Q: The target is a Cryptophyceae protein containing a chaperone DnaJ C-terminal domain.

Its sequence, possibly just one domain, is: MGGRSHGRFGHRRRQASPPEPVEQKFYCTLEELFRGCQKKFKILSSRIVTIDVKPGWKAGTKVSFNEQGQTIKFVLCEHPHKWFVRDGDDLRWKCKLTRQQAKKGVQLTIPMLDGTEVKWSTKGEQVYHGSCIAIASHGMPIKGGPARGNLIIEFALTD

The starting 65-residue minibinder is: MIKQLSEDEKLKIVKEKYKHVDNLESIEPDTFEGMTGFELRFKDGLIEHVFFDEQNEPVPVFLNQ

This is the structural model for those sequences.
């Protein structure tokens, strides 16, 4: 009765080295990812760690620190934005409108992440449900350079 | 040269930083290790803590969820 069948399931064996990484999420706003920022965290060991977030970083970016022989990975997550949806290096902005507005055309003023505004007009042309336009170089910074992705305006009819 | 911030000024800084975040639900005063700041609750259950240090810089505190 004190044999193999009882004692073996009471222990989980792990190799002592290397230890399994611990993953912790951290969140940035799109504005923070646009400009870059520093994120300082006080972890439970009372150590302050600093993450230097560069412009254009994306959800899923990992930054690792060693703490007392264990690897801690901070995994970047993005806070949802009230009017932008990020798509890689592009920013998507959904323009909801009625069929009547689509026929007459619209003039748009889009508050951008840097505090400027983009103004765009259909110039009286009809727009259709699901159509898109791209405004070059008005998206997120592209990692490693001065270039930016696009602002994508997506039209959606509500009626 | 270190500026002293009122509670209202600190709240304004945090509100401005999160003004375009779609899922922010509440901002409540909080304290941590002698620092004043705020607990932020989000609709998806996420909780973040931001406290102001002696240089009046906001410092997120990474806590277990």

What is the site like?

A: The target's strands present aromatic Y27, F41 and F74 alongside lysines K39, K40 and K42. The site also includes its H79 to W83 loop and the helical glutamates E31 and E32. All structures and binding effects here are computed, not measured.

Q: Does H20N+E48Q+F62P disrupt the binder's association with the target?

A: Yes, association is predicted to be severely disrupted. Originally, H20 and E48 hydrogen-bond to target E31 and H79 respectively, while F62, in the binder's fourth strand, rests against target Q24, K25, F41 and F74. Proline removes both a ring and a backbone NH, but the mutant cannot be placed reliably, and no replacement can be blamed alone.

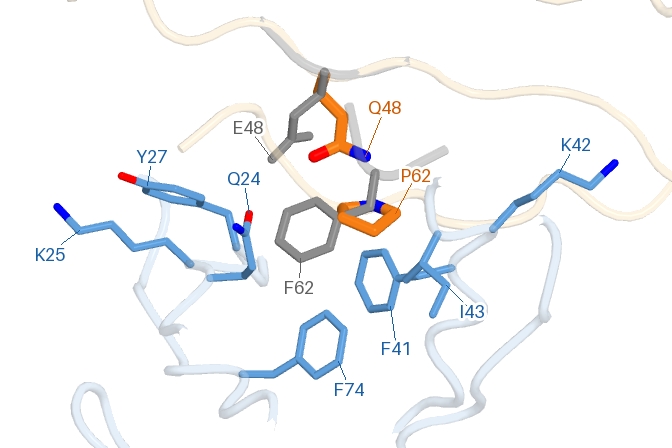
The F62P and E48Q sites are shown with target Q24, Y27, F41 and F74, with old side chains gray, new ones orange and target residues blue. Throughout, dashed lines are the polar contacts of just the one model drawn; a bond that most other predictions lack is treated as absent in the text.

Q: What's H20N alone likely to do to binding?

A: Likely enhance it, making this the best design so far. Like histidine, asparagine in this loop hydrogen-bonds to target E31, touches H81 and W83, and pairs with K82's backbone. The smaller polar group may fit more comfortably, though the unchanged contacts don't explain the gain.

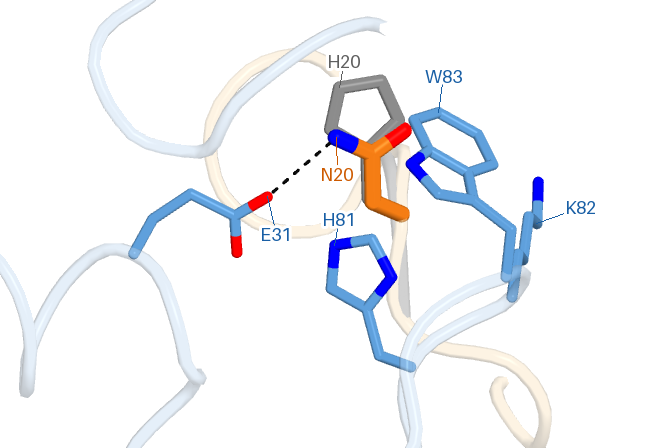
H20N is shown with target E31, H81, K82 and W83.

Q: With N20 carried forward, is V21A+N23E+L46N neutral as far as binding goes?

A: No, it's predicted to be very detrimental, leaving no dependable bound structure. Beforehand, loop residues V21 and N23 contact target T29 and H79, and P80, respectively, and third-strand L46 lies against target Y27. Shrinking valine and making leucine polar may sacrifice useful hydrophobic packing.

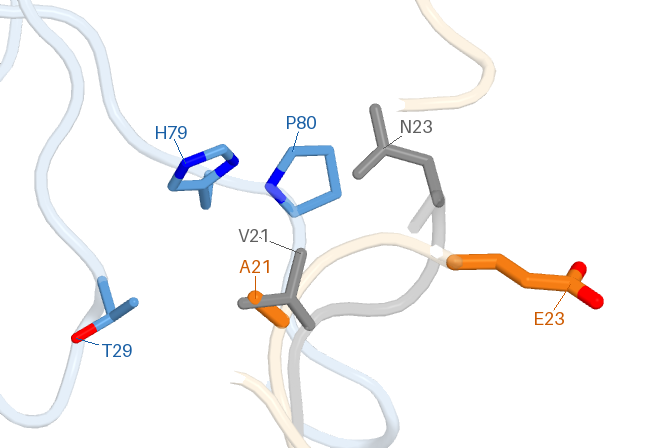
V21A and N23E are shown with target T29, H79 and P80.

Q: Does N20H+D22Y+F62L disrupt association?

A: Yes, modelled association weakens. Loop residue Y22 keeps aspartate's backbone bond to target P80, but the smaller L62 loses touch with target K25 and F26. Undoing the helpful N20 may also contribute.

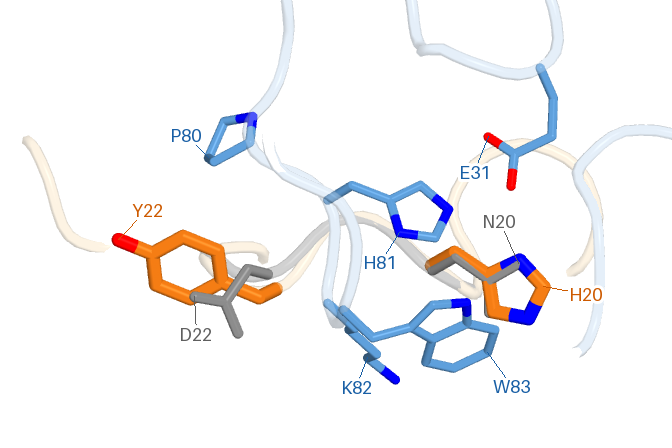
N20H and D22Y appear with target E31 and P80 to W83.

Q: What's Y18E+N20L+F62G likely to do?

A: Likely diminish binding greatly, and no convincing complex emerges. Y18, in the first helix, only grazes target H79 beforehand. Leucine cannot make N20's side-chain hydrogen bond to target E31, and glycine offers nothing in place of F62's ring, so either could matter.

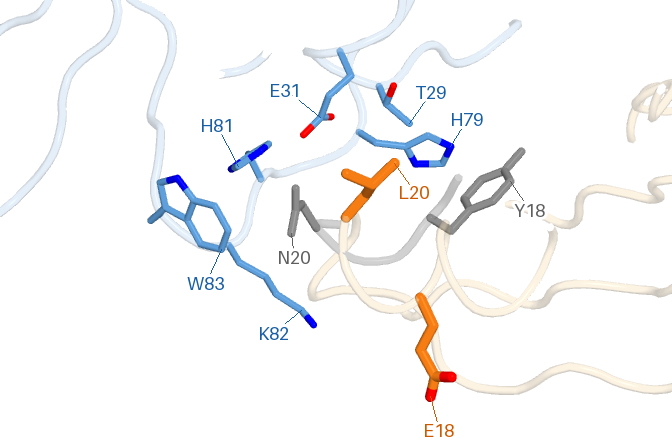
The N20L and Y18E sites appear with target E31, H79, H81 and W83.

Q: Is K19H a neutral change?

A: No, it's computed to be detrimental. Either loop residue makes a backbone hydrogen bond to target K82. Elsewhere, binder F32 leaves target K42 while other contacts form, so the contacts offer no clear explanation.

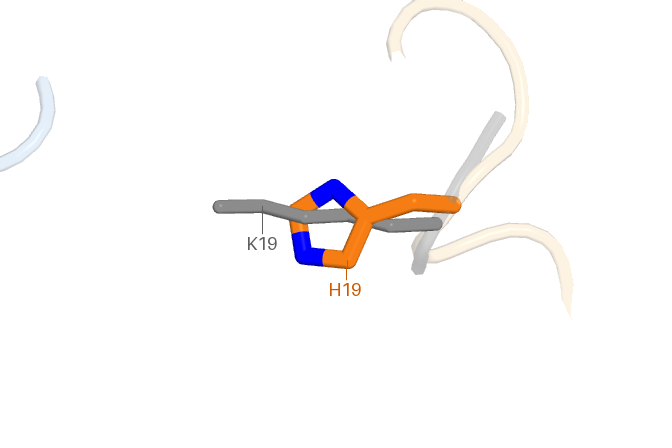
K19H is shown with no target residue close enough to draw.

Q: Does V14L+F32Y+P60E disrupt association?

A: No, predicted association is strongly promoted, and this becomes the best design so far. P60 only skims the target, whereas E60 forms a salt bridge with target K39, lies against F41, and makes backbone hydrogen bonds with K40 and K42. Replacing proline frees a backbone NH, plausibly helping the fourth strand pair with the target's strand. Binder D53 also gains a salt bridge to target K40, while binder E33 loses one to K42. Neither helical L14 nor loop Y32 contacts the target steadily, but their contributions can't be separated out.

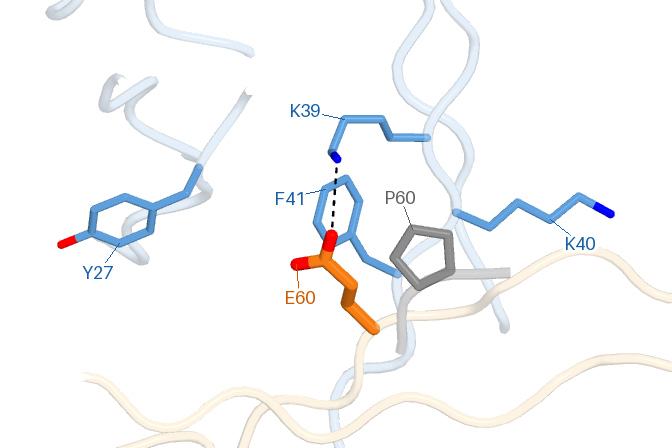
P60E is shown with target Y27, K39, K40 and F41.

Q: Building on that design, what's Y18F+V21I+F42P likely to do?

A: Likely diminish binding sharply, with no trustworthy placement. All three original residues lean on target H79. Proline at binder position 42 removes an aromatic contact and may also distort the second strand.

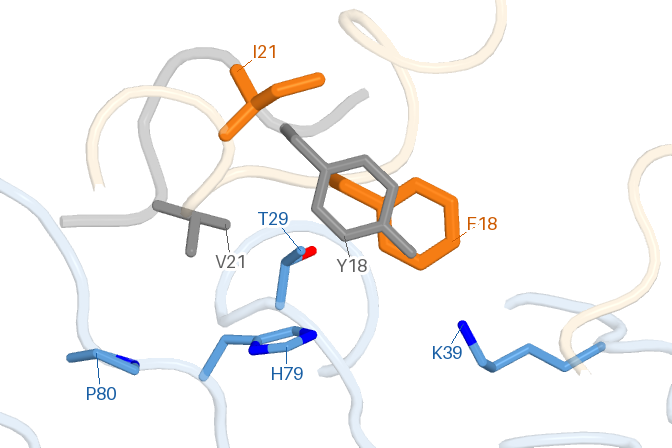
The V21I and Y18F sites appear with target T29, K39, H79 and P80.

Q: Is M35L+F42P+E60Q neutral?

A: No, it's predicted to be highly detrimental, and the bound arrangement is uncertain. Loop residue M35 normally touches target K42, and glutamine lacks the charge E60 offers target K39. F42P is shared with the previous mutant, which makes it a suspect without isolating it.

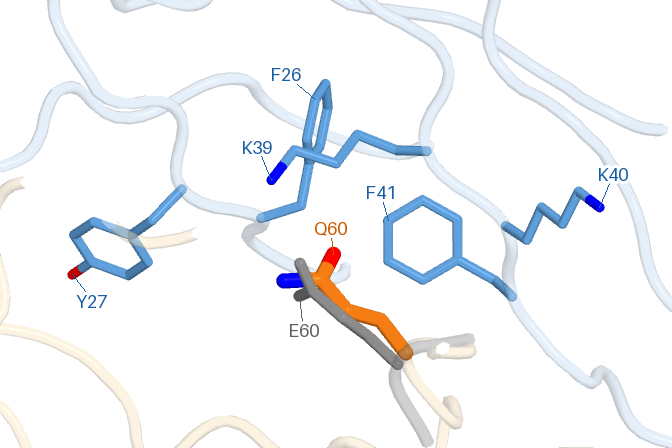
E60Q is shown with target Y27, K39, K40 and F41.

Q: Does K17I+F62P+L63I disrupt association?

A: No, predicted association is essentially unaffected, and the mutant isn't kept. Helical K17's salt bridge to target E32 disappears, as does loop residue L63's contact with target L44, and P62 retains only target Q24. Binder E33 regains its salt bridge to target K42, which may compensate in part.

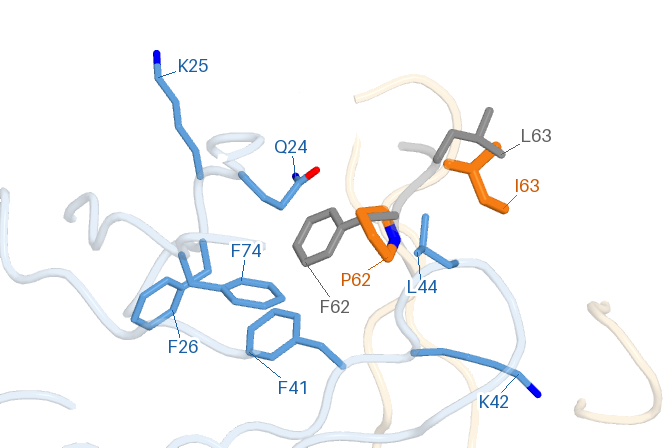
F62P and L63I appear with target Q24, F41, L44 and F74.

Q: What's D22E+N23E+E60I likely to do?

A: Likely nothing much, so the best design so far stands. Both loop replacements still contact target P80. I60 gives up the salt bridge to target K39 but keeps the backbone bonds to K40 and K42, suggesting that strand pairing matters more here than charge.

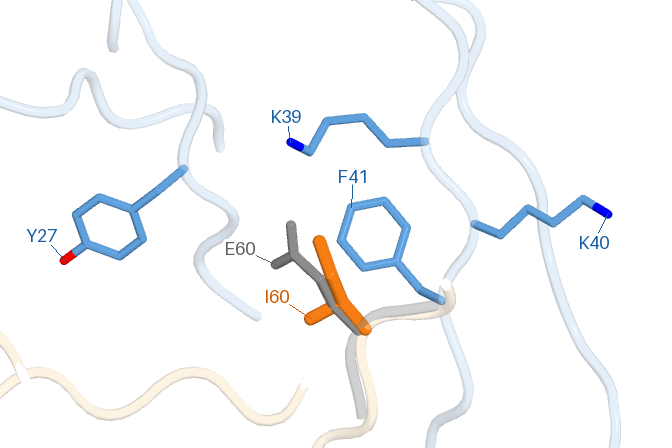
E60I is shown with target Y27, K39, K40 and F41.

Q: Is K17Y+F42E+E60L neutral?

A: No, it's very detrimental in the predictions. Y17 trades a salt bridge with target E32 for a hydrogen bond, and L60 keeps the backbone pairing, as I60 does. E42 hydrogen-bonds to target H79 instead of laying a ring against it. Since other mutants tolerate losing the charge at binder position 17 or 60, suspicion falls on F42's loss, perhaps because a carboxylate is costly to shield from water.

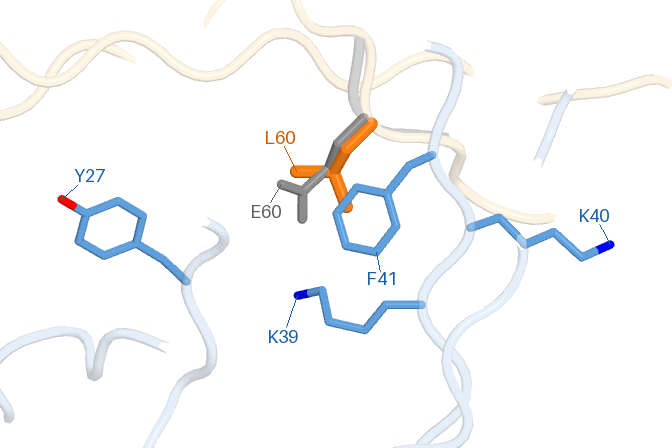
E60L is shown with target Y27, K39, K40 and F41.

Q: Does Q55N disrupt association?

A: No, computed association is about the same. This loop glutamine merely brushes target K40, and the shorter asparagine has no lasting contact, so there seems little to lose.

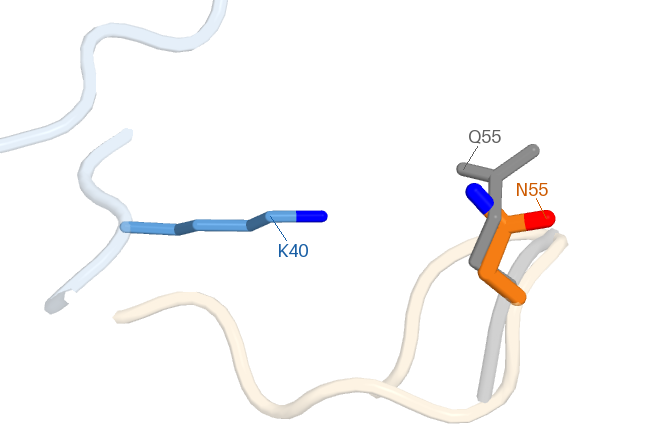
Q55N is shown with target K40.

Q: What's N20H+D22Y+F62L likely to do now, on the design carrying E60?

A: Likely nothing appreciable. H20 and Y22 preserve the hydrogen bonds to the target. L62 loses a backbone bond to target L44 but still meets Q24, F41 and F74, as F62 does here. The better-paired fourth strand may cushion replacements that are unfavorable in the earlier design.

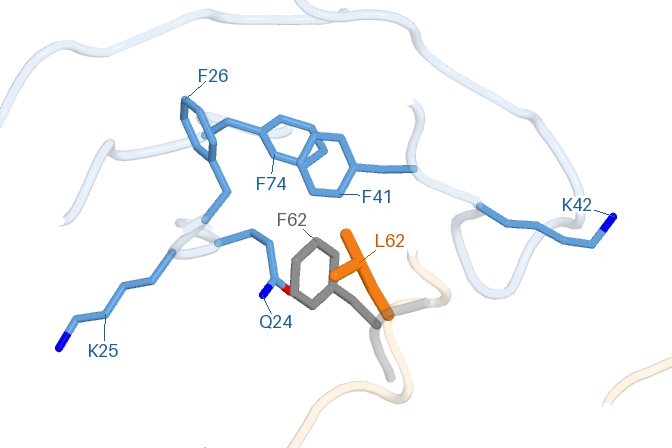
F62L is shown with target Q24, F41, K42 and F74.

Q: Is E57D neutral?

A: Yes, it's predicted to be neutral. Although shorter, aspartate in this fourth-strand position keeps the packing and salt bridge with target K40, so either acid seems to serve.

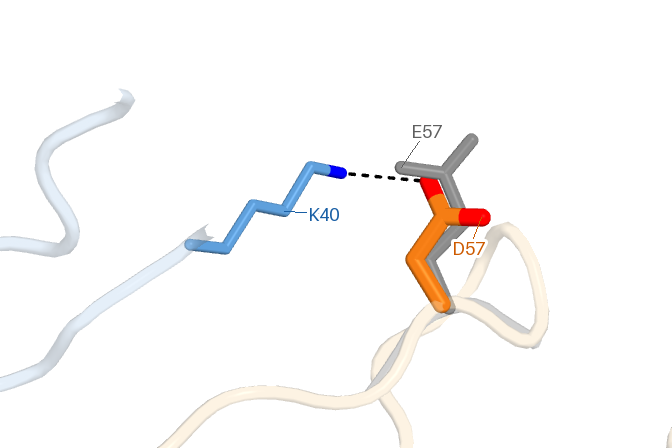
E57D is shown with target K40.

Q: Does N64D disrupt association?

A: No, modelled association hardly changes. Near the binder's end, N64 just reaches target I43, and aspartate adds only glancing contacts with target L44 and S45, without a salt bridge.

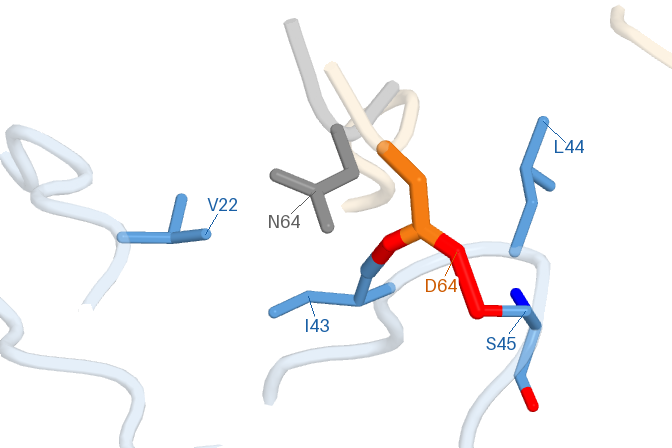
N64D is shown with target V22, I43, L44 and S45.

Q: What's Y18F alone likely to do?

A: Likely nothing. Either ring sits against target H79, so the hydroxyl appears dispensable. That points toward F42P or V21I in the earlier mutant containing all three.

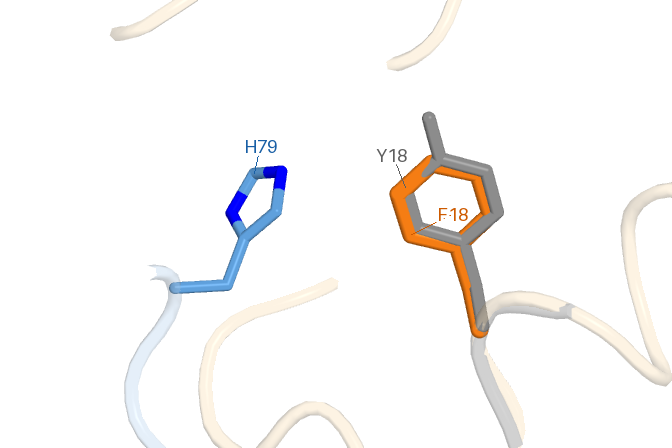
Y18F is shown with target H79.

Q: Which design is best overall?

A: The one carrying V14L+H20N+F32Y+P60E, predicted to bind far better than the start, with a confidently modelled interface.

Its sequence is: MIKQLSEDEKLKILKEKYKNVDNLESIEPDTYEGMTGFELRFKDGLIEHVFFDEQNEPVEVFLNQ

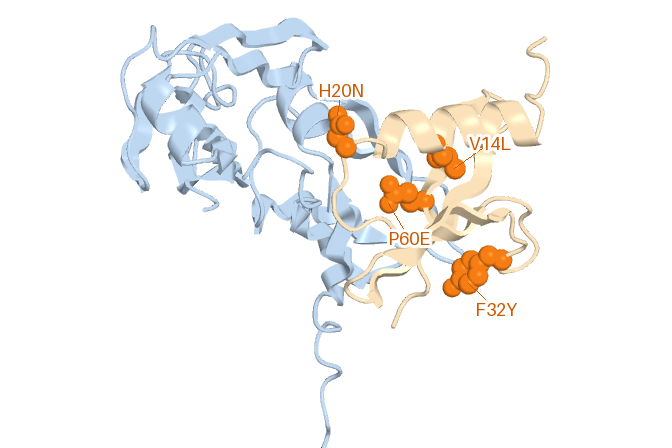
The final complex shows the target in pale blue, the binder in pale orange and the side chains that differ from the start as orange spheres.

Q: What does this target want from a binder?

A: The predictions favor two areas of contact. At the target's loop, they favor a small polar residue at binder position 20, with asparagine reaching target E31. Binder Y18, V21 and F42 supply aromatic or hydrophobic packing around target H79, and binder E48 adds a hydrogen bond.

Along the target's strand, they favor backbone pairing through binder position 60, where glutamate fits and isoleucine is tolerated in combination. Binder acids at 53, 57 and 60 complement target K40 and K39. Binder F62 covers target F41 and F74, though it appears more replaceable once position 60 is paired.

They disfavor K19H, combinations putting proline or glutamate at binder position 42, and the combination that strips hydrophobic bulk from binder V21 and L46.